Scientist: The target is a DUF4760 domain-containing protein from Gammaproteobacteria, possibly just one domain of it: MTCYETGLAALLDADLWVDWATIATPLIAIGALFFAYKQLKASRQDSMRSSAYSAYDDYLQLCLEKQKLSYGFNHESSFNQDEYDQYRWFIAKMLFTFEQILDVYKDDNDWNKTIASQLNKHKLHLGKSGSIKRNEWSKQLTSLIDQCIKEPQQ

The starting design is a 64-residue minibinder: LEFVREILQQALALKRKEARILARIHRYVLHDEVNRRNIEKQQRWTDGKIATLEAAIAVVDALN

Where does it sit?

Colleague: Its two helices lie across a mostly helical site. On the target, this runs from a hydrophobic stretch including Leu33, Phe35 and Leu40, through Asp46, Arg49, Tyr53 and Asp57, to Leu60 and Leu64, with Asp110, Trp111 and Thr114 alongside. Nothing here is measured: the structures and the effects on binding all come from computation.

Scientist: What does V59A do?

Colleague: Predicted binding is unchanged. The binder's Val59, late in the second helix, rests against the target's Ile28. Alanine loses that contact, while the binder's Ala11 gains one with the target's Gln39. The valine seems dispensable, and the starting design remains the running best.

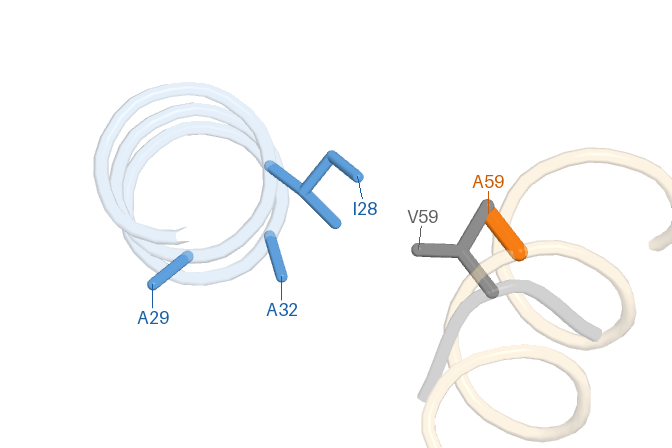
V59A near the target's Ile28, Ala29 and Ala32, with the old side chain gray, the new one orange and target residues blue. The close-ups each come from a single predicted structure, whose polar contacts are dashed; a bond that most other predictions lack is treated as absent in the text.

Scientist: And L8M+I39L?

Colleague: That candidate is a poorer predicted binder and is dropped. The binder's Leu8, in the first helix, lies against the target's Ala36, and its Ile39, in the second, against the target's Trp111. The mutant has no reliable placement. Both mutations keep hydrophobic character, so shape may matter, but either could be responsible.

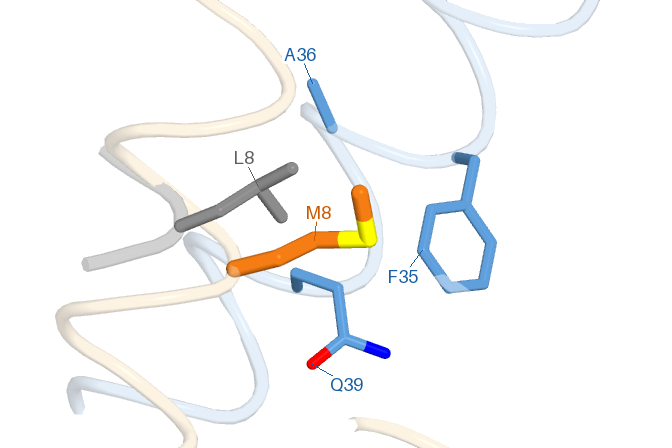
L8M with the target's Phe35, Ala36 and Gln39.

Scientist: How does L14Q fare?

Colleague: It comes out level in the prediction and is not kept. The binder's Leu14, in the first helix, packs against the target's Asp46, whereas glutamine only grazes the target's Asp46 and Ser50. The binder's Glu18 and Tyr28 also lose some packing. This polar patch apparently has little need for a leucine.

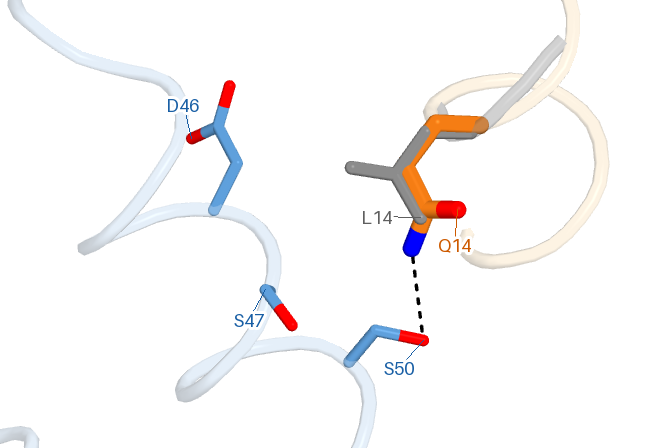
L14Q beside the target's Asp46, Ser47 and Ser50.

Scientist: What about E18Q?

Colleague: It is expected to enhance affinity, and becomes the running best. The binder's Glu18, midway along the first helix, lies against the target's Arg49 and Tyr53 without a salt bridge. Glutamine stays on Tyr53, packs against the target's Ser50, and hydrogen-bonds to that serine and the backbone of the target's Asp46. A neutral amide can donate hydrogen bonds where a carboxylate cannot, and brings no negative charge near Asp46, which plausibly explains the gain.

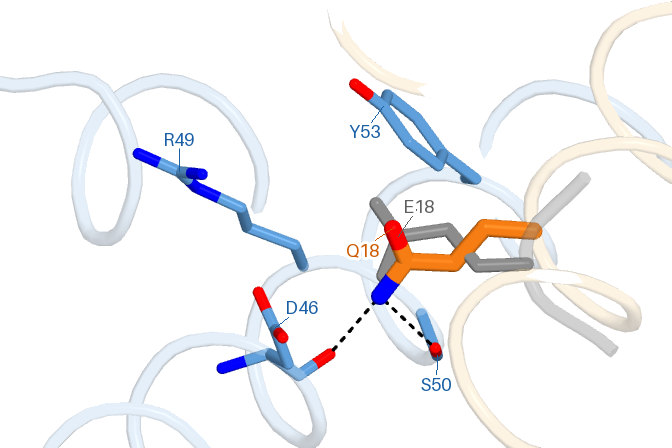
E18Q among the target's Asp46, Arg49, Ser50 and Tyr53.

Scientist: What happens with Q18E+Q42E?

Colleague: Predicted affinity falls, so the running best stands. Restoring glutamate at binder position 18 removes the new hydrogen bonds. In the second helix, the binder's Gln42 hydrogen-bonds to the target's Tyr53 and Tyr105. Glutamate keeps those bonds and adds one to the target's Trp111 and a salt bridge to its Arg49, but sits near its negative Asp108. Undoing E18Q could account for the loss by itself, and the added contacts do not rescue the candidate.

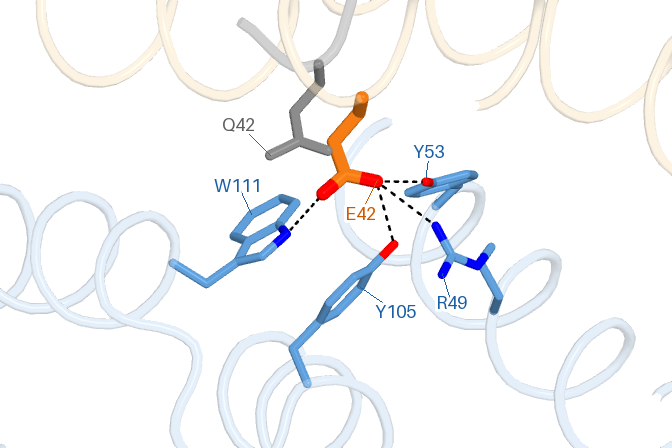
Q42E with the target's Arg49, Tyr53, Tyr105 and Trp111.

Scientist: And L8Y+Q18I+I39P?

Colleague: It comes out far behind in the prediction and is discarded. In the running best, the binder's Leu8 touches the target's Phe35, its Gln18 makes the hydrogen bonds just described, and its Ile39 packs against the target's Tyr56 and Trp111. The mutant cannot be placed with confidence. Tyrosine adds bulk, isoleucine's side chain cannot hydrogen-bond, and proline tends to break a helix, so any of them may contribute.

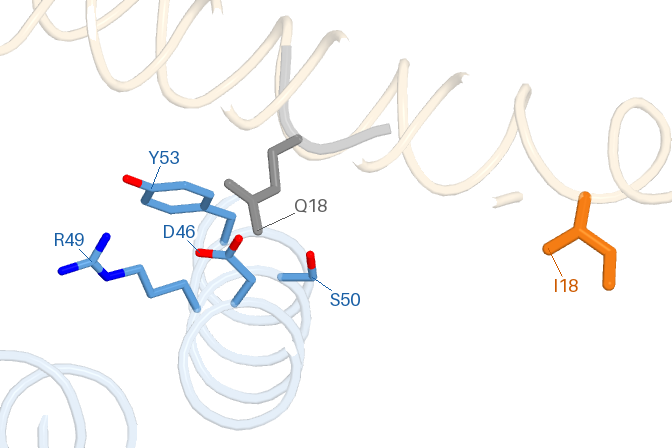
Q18I, with the variant laid onto the earlier design's pose, near the target's Asp46, Arg49, Ser50 and Tyr53.

Scientist: What does A11D+N35Y give?

Colleague: Predicted binding is sharply reduced, and neither mutation is kept. The binder's Ala11, in the first helix, just brushes the target's Gln39. Its Asn35, in the second, hydrogen-bonds to the target's Tyr56 and packs against Thr114. With no trustworthy arrangement for the mutant, I can only suggest that a charge or a large ring is hard to accommodate.

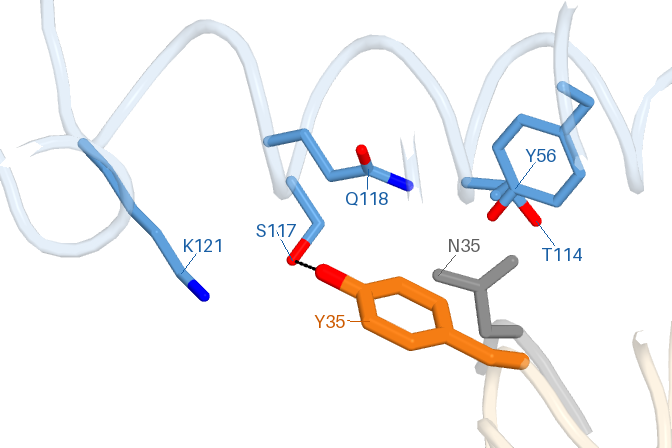
N35Y with the target's Tyr56, Thr114, Ser117, Gln118 and Lys121.

Scientist: How about K15Q+H31D+Q42G?

Colleague: This is a better predicted binder, and all three mutations enter the running best. The binder's Lys15 forms a salt bridge with the target's Asp46 but lies near its positive Arg49; glutamine gives up both the attraction and the repulsion. Binder position 31, in the loop, has no steady contact before or after. Glycine at binder position 42 loses the hydrogen bonds to the target's tyrosines and the packing on its Trp111.

Scientist: How can losing contacts help?

Colleague: The helices may settle differently. The binder's Ala11, Leu14 and Gln18 gain packing on the target's Gln39, Ser50 and Arg49, respectively, although Gln18 loses its earlier hydrogen bonds. The contacts do not fully explain the result, and no single mutation can take the credit.

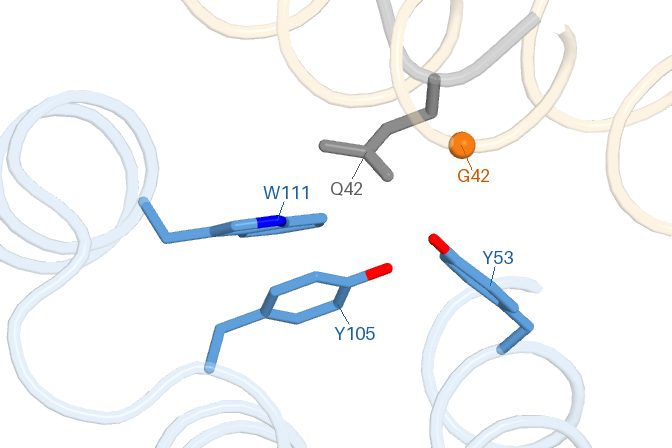
Q42G beside the target's Tyr53, Tyr105 and Trp111.

Scientist: What is the effect of K49H?

Colleague: It is expected to reduce affinity, so lysine stays. The binder's Lys49, in the second helix, hydrogen-bonds to the target's Gln39 and forms a salt bridge with its Asp46. Histidine, shorter and mostly uncharged, keeps only the hydrogen bond. Losing the charge pair is the likely cost.

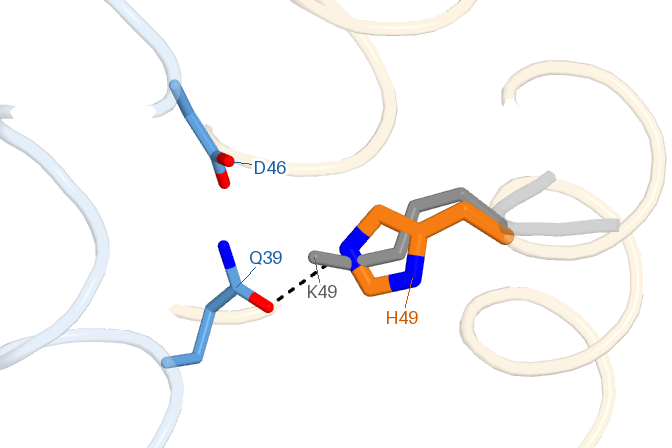
K49H with the target's Gln39 and Asp46.

Scientist: And L22A+V59F?

Colleague: Predicted affinity falls steeply, and the candidate is set aside. The binder's Leu22, in the first helix, packs against the target's Tyr53, while its Val59 now hardly reaches the target's Ile28. No dependable binding arrangement emerges for the mutant. Alanine may leave the tyrosine poorly covered, or phenylalanine may crowd its neighbors. The earlier tolerance of alanine at binder position 59 says little about a large ring there.

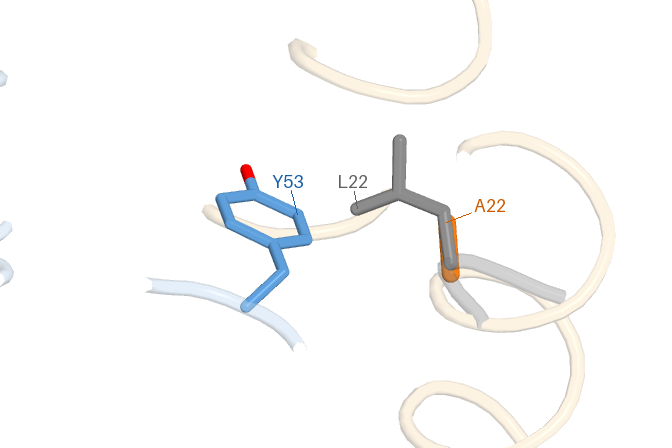
L22A beside the target's Tyr53.

Scientist: Where does V34L+N38F land?

Colleague: Behind the running best in the prediction, so it is not adopted. Early in the second helix, the binder's Val34 touches the target's Asp110, whereas leucine touches its Lys113. The binder's Asn38 hydrogen-bonds to the target's Thr114 and Asp110 backbone. Phenylalanine still packs in that spot but makes neither bond, and the binder's Ile25 and Asn35 lose packing too. The missing hydrogen bonds are a plausible cause, though the mutations are not separated.

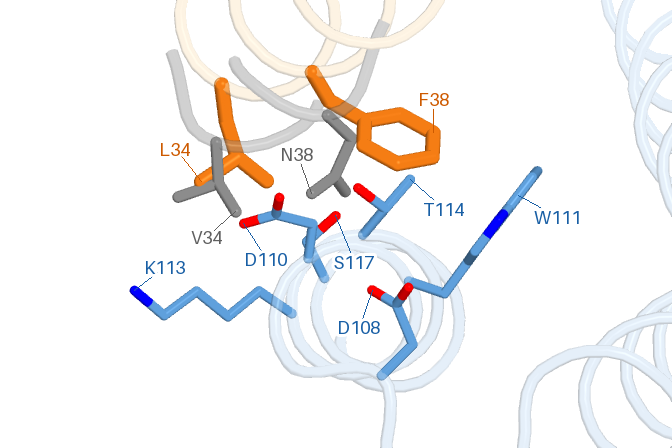
N38F and V34L with the target's Asp108, Asp110, Trp111, Lys113, Thr114 and Ser117.

Scientist: What about F3P+K17R?

Colleague: Predicted binding is improved, making this the running best. Both positions are in the binder's first helix, and neither touches the target steadily before or after, so contacts do not explain it. Proline is often tolerated in a helix's first turn and arginine favors helices, so an effect on the binder's own fold is conceivable.

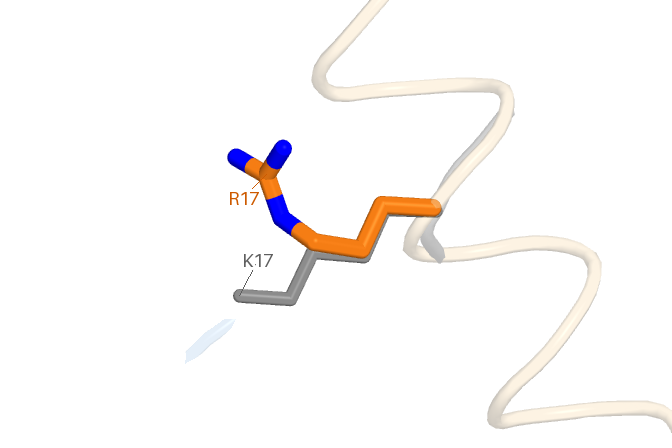
K17R, with no target residue close enough to be drawn.

Scientist: Does K41R change anything?

Colleague: Predicted affinity holds steady, and lysine is retained. The binder's Lys41, in the second helix, forms salt bridges with the target's Asp108 and Asp110. Arginine pairs only with Asp108. Keeping a positive charge by this acidic patch may matter more than the exact pairing.

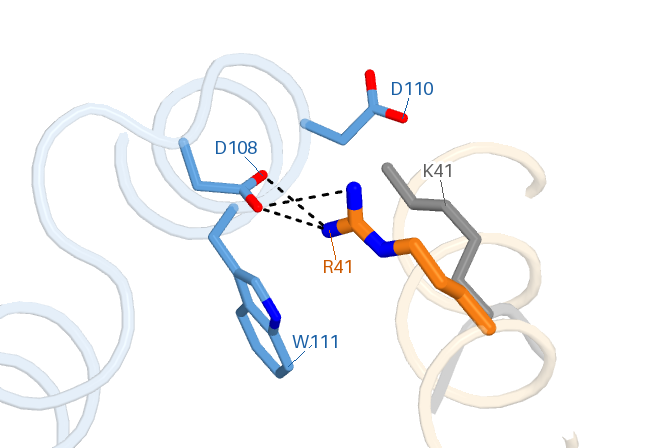
K41R near the target's Asp108, Asp110 and Trp111.

Scientist: And N35R?

Colleague: It is neither a better nor a poorer predicted binder, and is not carried forward. The binder's Asn35 gives up its hydrogen bond to the target's Tyr56 and its packing there and on Thr114, while the longer arginine hydrogen-bonds to the target's Gln118. One polar contact seems able to stand in for another.

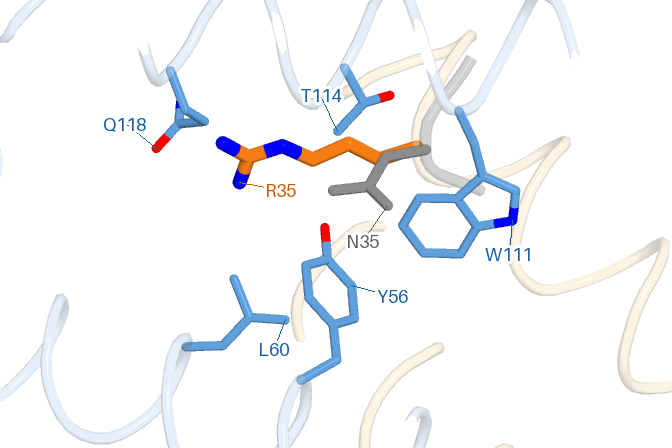
N35R with the target's Tyr56, Leu60, Trp111, Thr114 and Gln118.

Scientist: How does Q15P+L22F+Y28W do?

Colleague: It is a much poorer predicted binder, leaving the running best in place. Along the binder's first helix, Gln15 grazes the target's Asp46, Leu22 meets its Tyr53, and Tyr28 lies against its Leu60 and Leu64. The mutant's position is too uncertain to read contacts from. A mid-helix proline could distort the backbone, and the larger rings might not fit.

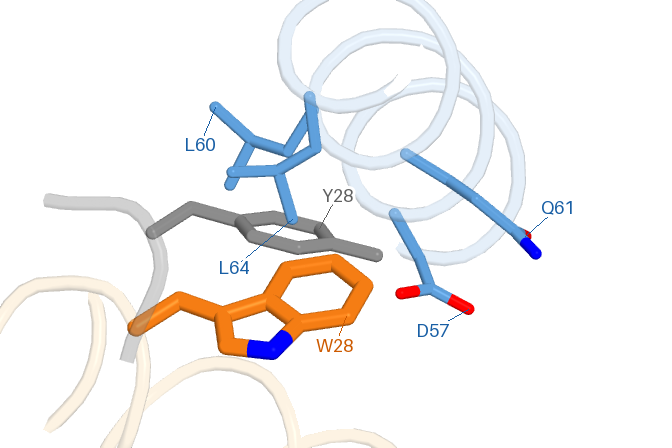
Y28W with the target's Asp57, Leu60, Gln61 and Leu64.

Scientist: What does I7Q+V34I+K49H do?

Colleague: Predicted binding is greatly reduced, so it is rejected. The binder's Ile7 packs against the target's Leu40, a contact glutamine loses. Isoleucine at binder position 34 keeps the target's Asp110 and adds its Lys113, while the binder's His49 has no steady partner. The binder's Val4, Leu8 and Ala11 also lose packing, suggesting that this end of the first helix loosens. K49H is unfavorable alone, and the other mutations may deepen the loss.

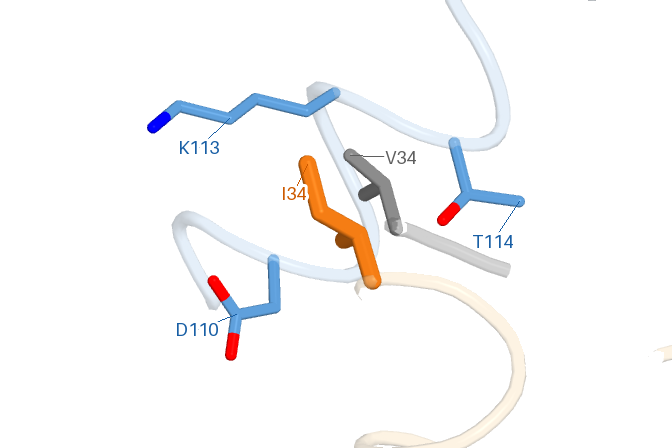
V34I beside the target's Asp110, Lys113 and Thr114.

Scientist: Which design is best overall?

Colleague: The one carrying F3P+K15Q+K17R+E18Q+H31D+Q42G: LEPVREILQQALALQRRQARILARIHRYVLDDEVNRRNIEKGQRWTDGKIATLEAAIAVVDALN

It comes out far ahead of the start in the prediction, with a confidently modelled interface.

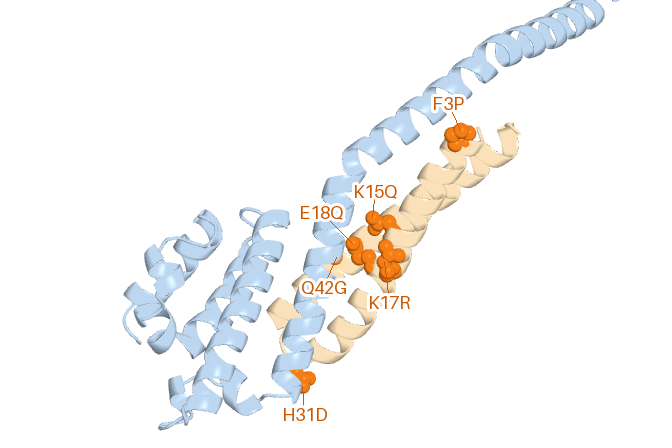
The final complex, with the target pale blue, the binder pale orange and side chains that differ from the start as orange spheres.

Scientist: So what does this target want from a binder?

Colleague: The predictions favor hydrophobic side chains at binder positions 4, 7 and 8 against the target's Leu33-to-Leu40 stretch, at 21, 22 and 25 around its Tyr53, and at 39 against its Tyr56 and Trp111, with tyrosine at 28 over its Leu60 and Leu64. That support comes from the modelled contacts and combined mutations. The clearest single preferences are for the binder's Gln18 over glutamate, beside the target's Ser50, and the binder's Lys49 over histidine, facing the target's Asp46.

The favored design also sets the binder's Arg24 against the target's Asp57, its Arg37 and Lys41 by the acidic patch around the target's Asp110, and its Asn38 within hydrogen-bonding reach of the target's Thr114. Binder positions 14, 35, 41 and 59 allow some variation. The predictions disfavor candidates with mid-helix prolines, larger rings at the interface, or a polar replacement for the binder's Ile7, though each appears only alongside other mutations.